Designing an antibody Fv against an HTH merR-type domain-containing protein

The target is an HTH merR-type domain-containing protein: MTAGTPLGRIDDDDYPAYTMGRAAEMLGTTPAFLRALGEARLITPLRSEGGHRRYSRYQLRIAARAREMVDQGTAIEAACRIIILEDQLEEAQRINEELRSGGAEASGDSSGSGRPAR

The starting Fv, with heavy (HC) and light (LC) chains each numbered sequentially: VH: QVQLLESGGKLVKPGGSLRLSCAASGFTFSGSGMIWIRQAPGKGLEWISYINSDGKTKIYADSLMGRFTISRDNAKNSLYLQMNSLRTEDTAVYYCARPGGPSSSSPDTDDYFYHWGQGTLVTVSS VL: DIVMTQSPLSLPVTPGEPASISCRSSQSVTYSGYLKELEWYLQKPGQSPQLLIYLGSYRASGVPDRFSGSGSGTDFTLKISRVEAEDAGVYYCMQIFQGPYTFGGGTKVEIK

Co-folded model of the target and the binder:
């Protein structure tokens, strides 16, 4: 698992831990920026029982990527679209790798033992 | 009131197997990743394994060399660690842990708690 | 794996005096320049560890404000502005930047 994985699957399915205010503070940005990411469908934070937005660490990582691009001059809407496309590409590549492995298994050329013949 | 209770630690011989359990309550278990951490007697902490909320992502420390398997049963609010080919260096107190987040009693605050169980002792000795 | 190196290994401290503990990582643990994915824990004698600091500088609930975390990239510091007897124990940093997560070797704080 690498630091550049936008899905953050190692531990970013964890409970949404951070308020909007804390999340904005951690990223050195504003609540307005975080709302803009939500409007662009890049981040959809969970709502607490009191209706307040809560962010996971996975979502903070995505927001950090977006902020970095915006800081470098990318319009926020373009940054959100790029991140969405990068995530879709990564998922497509993962599926392609699974189909190649699954296709090899489906051919039935593997030995009947638990270990491949190699 | 988050509670994590490990069980199953006992004395086993080298080469043996043992399954540890962690019973969880006081939070939405199925919404949280979970962690196993161990501490050999007189030594520091060692992170050993992580499993995400739906159980599809599992990460292990390299030191385990494929001998341990983490799993979870979200219907039973339980976390497991299957340990095989045990060695004397696996002797440790094993903790389960829940990564940080608010308590159920303060969902709209900046509260941040990280919960550890009490640990269960595994001794690997002849 | 990311190696976390703490110093000092042992830190005798007179009550009321400040203490400082260093944690260095073998590579940056700051994600995209903003998220400091480093935590600090205290293990008091006979107890399970407790979280002190998350995301580099934020105190966990119930942690006194005499504890502060700072740093970024590869260099992080935990400071105790005025050590109390209850602060004795072993302090650990841990990176959560990249699995497998790794702890530092620990710093034992002893009260004189």
């Amino acid at each position: 698992m690498t630091a550049g994985t936008p899905l953050g699957r190692i531990d970013d399915d964890d409970y949404p831990a951070y308020t909007m205010g804390r999340a904005a503070e951690m990223l050195g940005t504003t609540p307005a920026f975080l709302r803009a990411l939500g409007e662009a469908r890049l981040i959809t934070p969970l709502r607490s029982e009191g209706g307040h937005r809560r962010y996971s660490r996975y979502q903070l990582r995505i927001a950090a990527r977006a902020r970095e691009m915006v800081d470098q001059g990318t319009a926020i809407e373009a940054a959100c679209r790029i991140i969405i496309l990068e995530d879709q590409l990564e998922e497509a590549q993962r599926i392609n790798e699974e189909l190649r492995s699954g296709g090899a298994e489906a051919s039935g050329d593997s030995s009947g033992s638990g270990r491949p013949a190699r | 009131q988050v509670q994590l209770l490990e069980s199953g630690g006992k004395l086993v011989k080298p080469g043996g197997s043992l399954r540890l359990s962690c019973a969880a309550s006081g939070f939405t278990f199925s919404g949280s990743g979970m962690i196993w951490i161990r501490q050999a007697p007189g030594k520091g902490l060692e992170w050993i394994s992580y499993i995400n909320s739906d159980g599809k992502t599992k990460i292990y420390a390299d030191s385990l060399m494929g001998r341990f398997t983490i799993s979870r049963d979200n219907a039973k609010n339980s976390l497991y660690l299957q340990m095989n080919s045990l060695r004397t260096e696996d002797t440790a107190v094993y903790y389960c842990a829940r990564p940080g987040g608010p308590s159920s009693s303060s969902p709209d605050t900046d509260d941040y708690f990280y919960h550890w169980g009490q640990g269960t002792l595994v001794t690997v000795s002849s | 794996d990311i190696v976390m190196t703490q110093s000092p290994l042992s830190l005798p401290v007179t009550p009321g005096e400040p203490a400082s503990i260093s944690c260095r990582s073998s590579q940056s643990v700051t994600y995209s320049g903003y998220l400091k994915e480093l935590e600090w824990y205290l293990q008091k004698p006979g107890q399970s560890p407790q979280l002190l600091i998350y995301l580099g500088s934020y105190r966990a609930s119930g942690v006194p404000d005499r504890f502060s975390g700072s740093g970024s990239g590869t260099d992080f510091t935990l400071k105790i502005s005025r050590v109390e007897a209850e602060d004795a124990g072993v302090y650990y940093c841990m990176q959560i930047f990249q699995g497998p997560y790794t702890f530092g070797g620990g710093t034992k704080v002893e009260i004189k």

All structures and outcomes here are computed predictions rather than measurements, and real binding may differ.

What does HC G100->W + HC P102->S + LC F97->L + LC Y101->R do?

Result: The calculation rates it about level with the starting design, which remains the reference. HC W100 packs against target D12 and Y15, while HC S102 only grazes Y15 and LC L97 loses target A3. LC R101 trades hydrogen bonds to target D11 and R57 for a salt bridge to D12, near the like-charged R57. Gains and losses may cancel.

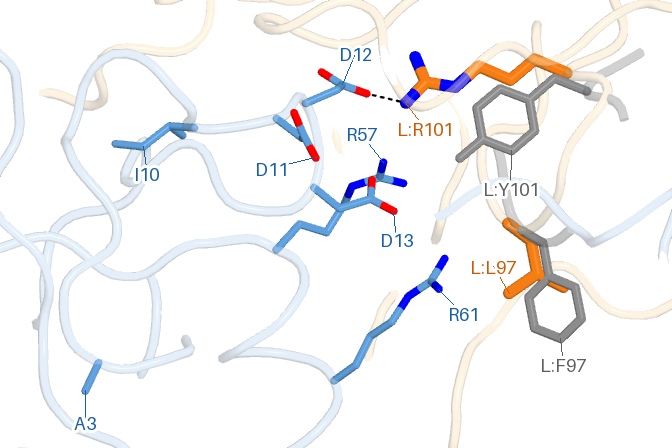
LC Y101->R and LC F97->L near target D11, D12, R57 and R61, with old side chains gray, new ones orange and target residues blue. Throughout, dashed lines are the polar contacts of just the one model drawn; the description keeps to bonds found in a majority of the models.

How does HC G31->N + HC G100->D fare?

Result: This mutant is disfavored. HC N31 rests against target Y15, which the glycine only brushed, but HC D100 finds no charged partner, and LC L35 loses target L27. An unpaired carboxylate at the interface may be the cost.

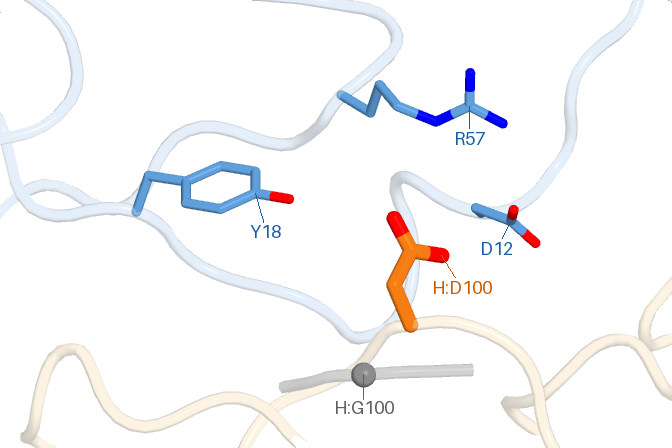
HC G100->D with target D12, Y18 and R57.

What about HC P102->S + HC D108->N + LC I96->T + LC Y101->Q?

Result: The calculation strongly disfavors it. The original residues contact target Y15, S48, H52, I10, D11 and R57. The mutant cannot be placed reliably, so the damage cannot be traced to one substitution.

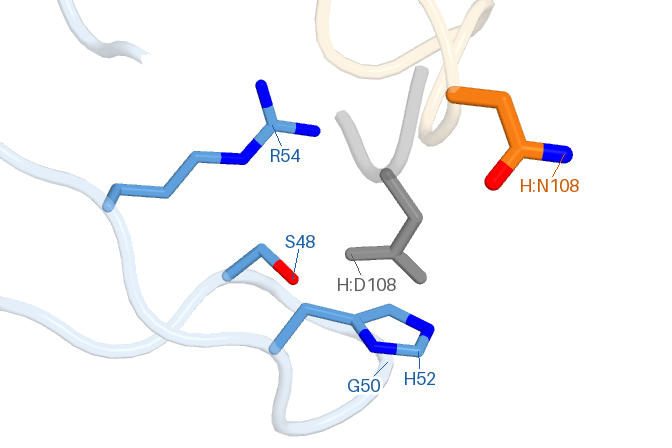
HC D108->N with target S48, G50, H52 and R54.

What follows from HC G31->R + HC D111->F + LC S32->D + LC I96->L?

Result: It is strongly disfavored, and its position on the target is uncertain. In the reference, LC S32 lies against target A64 and LC I96 against target R57, while both HC positions make little contact. Any of the substitutions could be responsible.

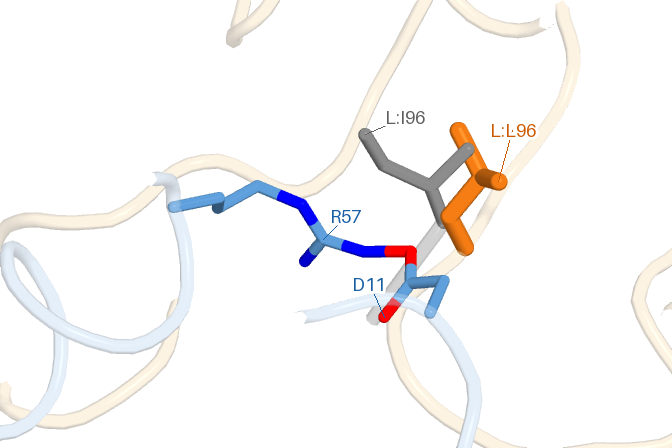
LC I96->L laid onto the reference pose, beside target D11 and R57.

How does HC S32->Q + LC L35->Q + LC L55->V + LC Y101->M compare?

Result: The calculation disfavors it. Both glutamines gain contacts, but LC Q35 loses target L27, LC V55 loses target Y18, and LC M101 lacks the tyrosine's hydrogen bonds. The binder shifts, and thinner hydrophobic packing may contribute to the outcome.

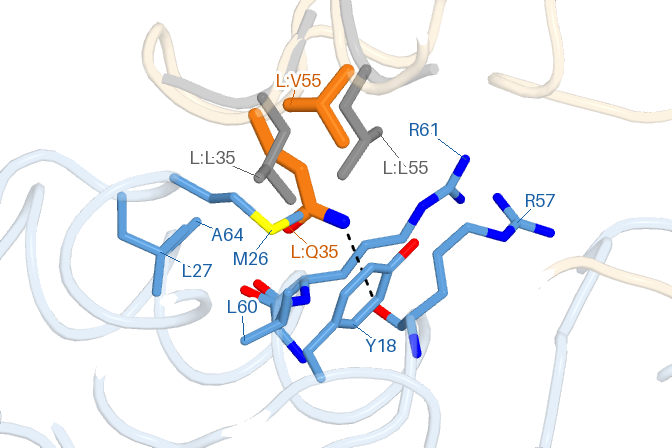
LC L35->Q and LC L55->V among target Y18, M26, L27, L60 and R61.

What happens with HC G31->N + HC S53->K + HC G100->D + LC F97->L?

Result: This combination is disfavored. HC N31 and D100 only graze target Y15, HC K53 makes no lasting contact, and LC L97 loses target A3. The hydrogen bond from HC D108 to target S48 also goes, with little apparent compensation.

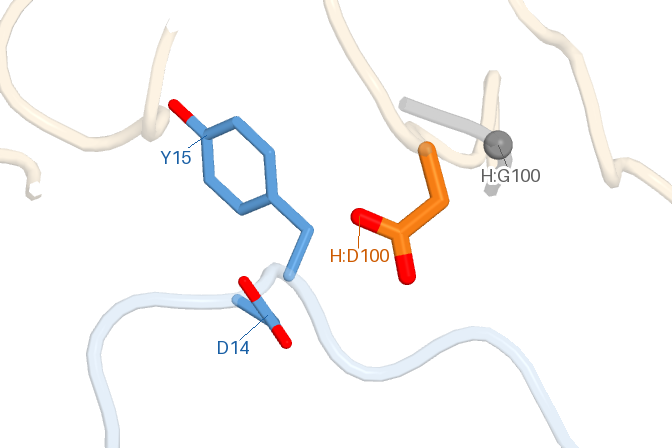
HC G100->D beside target D14 and Y15.

What does LC I96->W do alone?

Result: It is disfavored. The isoleucine packs against target R57 and hydrogen-bonds to it through the backbone, whereas the mutant has no dependable placement. Tryptophan may be too bulky here.

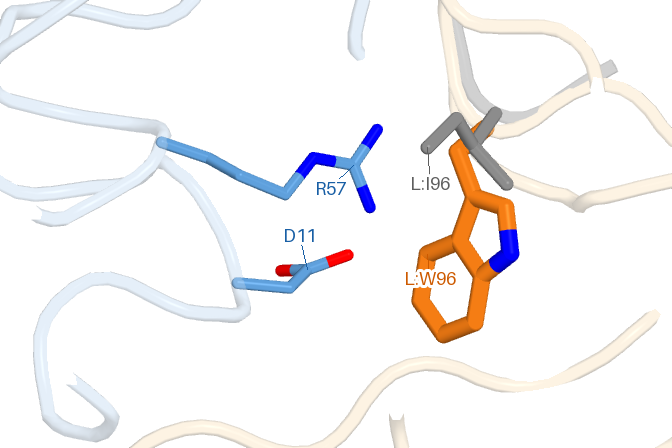
LC I96->W beside target D11 and R57.

What does HC S104->D do alone?

Result: The calculation favors it, and it becomes the reference. The serine, in CDR-H3, has no stable partner. The aspartate hydrogen-bonds to target S48 and the G50 backbone, which seems to outweigh the nearby negative charge of E49. The binder also shifts: HC T28 reaches target E49, and HC D108 releases target S48.

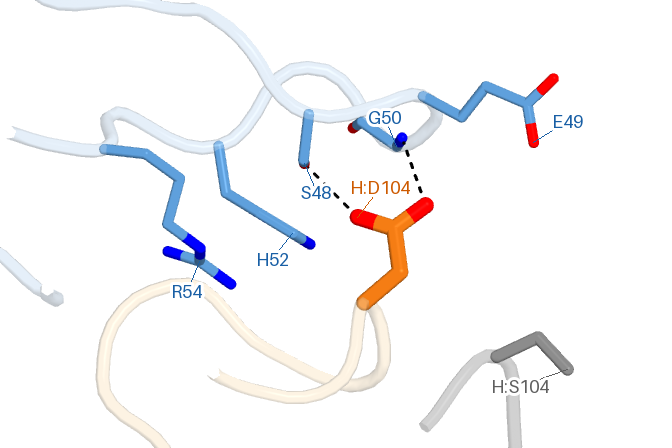
HC S104->D near target S48, E49 and G50, with the old binder laid onto the new pose.

With HC D104 kept, how does HC T57->V + HC D108->S + HC D110->Q + LC Y31->W fare?

Result: It is strongly disfavored, with no reliable pose. In the reference, HC D110 forms a salt bridge with target R22, and LC Y31 lies along target R61, A64 and R65. Removing that charge or enlarging that ring could be costly, but neither is tested alone.

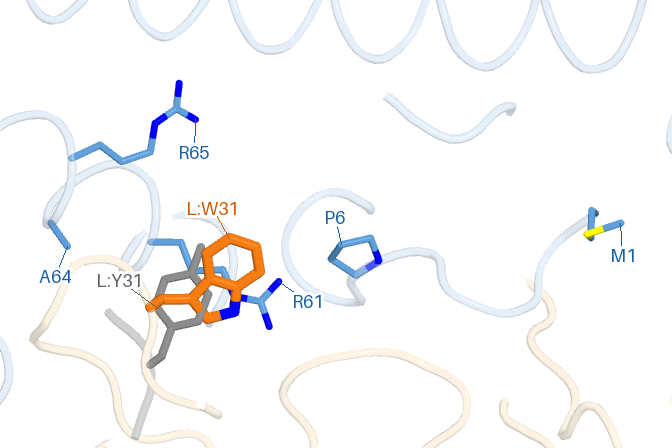
LC Y31->W with target R61, A64 and R65.

What about HC T57->R + LC Y54->S?

Result: The pair is disfavored. HC R57 reaches further than the threonine, packing against target I10 and forming a salt bridge with D13. LC S54, however, gives up the tyrosine's packing with target Y18 and hydrogen bond to R22. Those losses, with others as the binder shifts, may outweigh the gain.

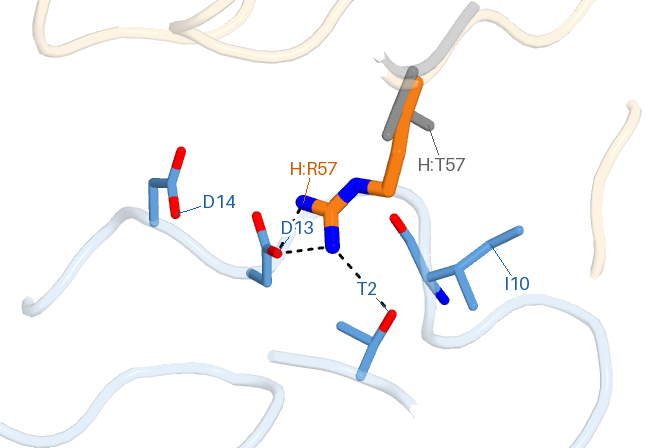
HC T57->R near target I10 and D13, with the old binder laid onto the new pose.

What comes of HC K58->T + HC G100->V + LC F97->L + LC Y101->R?

Result: The calculation disfavors this mutant. HC V100 loses the glycine's backbone hydrogen bond to target A17, and LC L97 loses packing with target R61. LC R101 exchanges hydrogen bonds for a salt bridge to target D11, close to the positive R57. HC position 58 makes no steady contact either way, so the other substitutions are likelier causes.

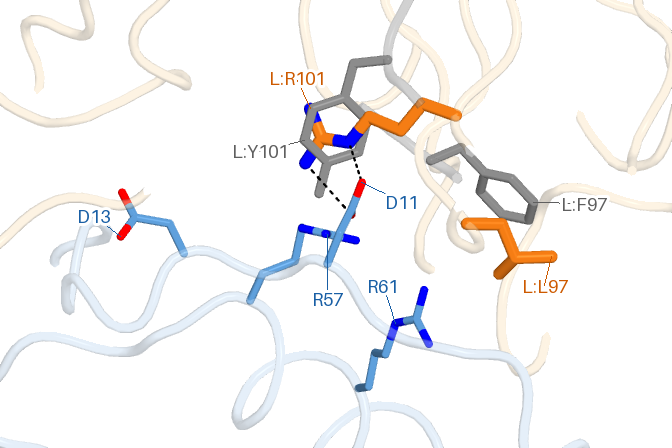
LC Y101->R and LC F97->L with target D11, D13, R57 and R61.

How does LC S32->K + LC L55->F compare?

Result: It is favored, and both substitutions join the reference. LC K32 replaces a hydrogen bond to target E68 with a salt bridge and packs against A64. LC F55 keeps target M26 and exchanges Y18 for R57 and L60. Charge pairing and a broader nonpolar surface may both help, though their shares are unknown.

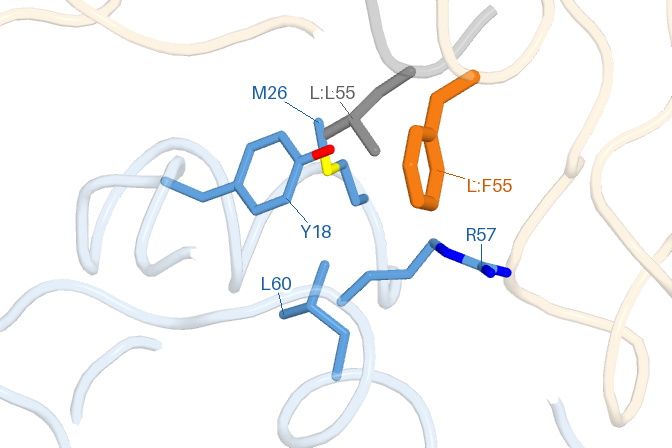
LC L55->F among target Y18, M26, R57 and L60.

What happens with HC G101->Y + HC S106->Q + LC Y58->F + LC Y101->K?

Result: The calculation favors the set, which is carried forward. HC Y101 packs against target Y15, which the glycine only skimmed, and the HC Q106 backbone gains a hydrogen bond to target R54. LC F58 adds target E25 to its contacts with R22 and M26. LC K101 gives up a hydrogen bond to target R57 and forms a salt bridge with D12, despite R57's nearby positive charge. The pose shifts too, and no single substitution can take the credit.

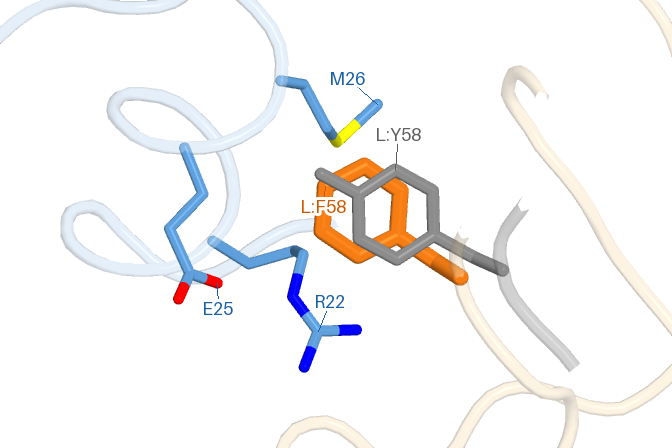
LC Y58->F beside target R22, E25 and M26.

What does HC T109->D do?

Result: The calculation has no clear preference, so the reference stands. The threonine only brushes target T19 and R54, while the aspartate hydrogen-bonds to R54 through its backbone. Packing lost elsewhere, at target E49 and A17, may offset this.

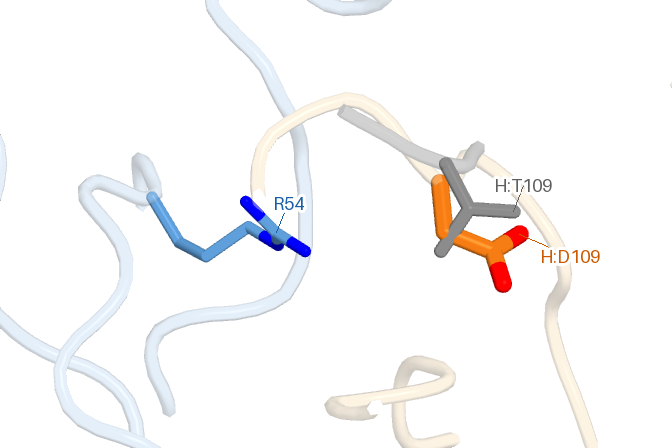
HC T109->D beside target R54.

The best design overall, strongly favored over the start and with a confidently predicted interface, is: VH: QVQLLESGGKLVKPGGSLRLSCAASGFTFSGSGMIWIRQAPGKGLEWISYINSDGKTKIYADSLMGRFTISRDNAKNSLYLQMNSLRTEDTAVYYCARPGYPSDSQPDTDDYFYHWGQGTLVTVSS VL: DIVMTQSPLSLPVTPGEPASISCRSSQSVTYKGYLKELEWYLQKPGQSPQLLIYFGSFRASGVPDRFSGSGSGTDFTLKISRVEAEDAGVYYCMQIFQGPKTFGGGTKVEIK

It carries HC G101->Y + HC S104->D + HC S106->Q + LC S32->K + LC L55->F + LC Y58->F + LC Y101->K.

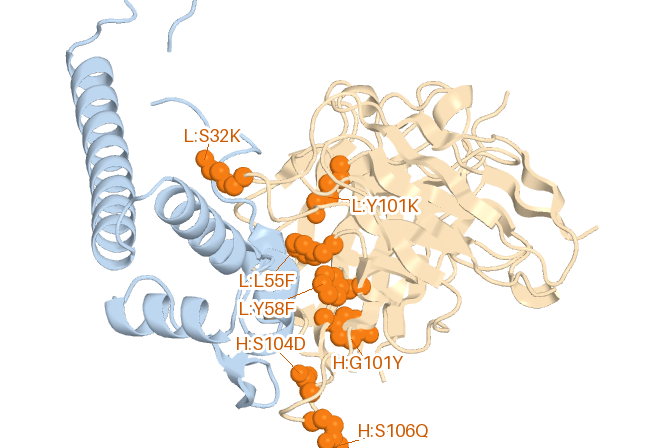
The whole final complex, with the target pale blue, the binder pale orange and side chains that differ from the start as orange spheres.

What does this target want from a binder?

In CDR-H3, the predictions favor aspartate at HC 104, accepting a hydrogen bond from the target loop around G50. This is the only gain isolated to one substitution. The favored design also pairs HC D110 with target R22 and sets the rings of HC Y101, P102 and Y112 against target Y15, A17 and Y18.

Along the target helices, the predictions favor aromatic or hydrophobic side chains at LC 31, 34, 35, 54, 55 and 58, covering the surface around target M26 and A64. Complementary charges accompany them: LC K32 with target E68, and LC E37 with target R57 and R61.

They argue against replacing LC I96, since every mutant that does so loses a reliable pose. More tentatively, because these substitutions come in groups, they discourage aspartate or valine at HC 100, polar replacements for LC L35 or the LC Y54 ring, and neutralizing HC D110. A new salt bridge does not ensure a favored design when existing packing and hydrogen bonds are lost alongside it.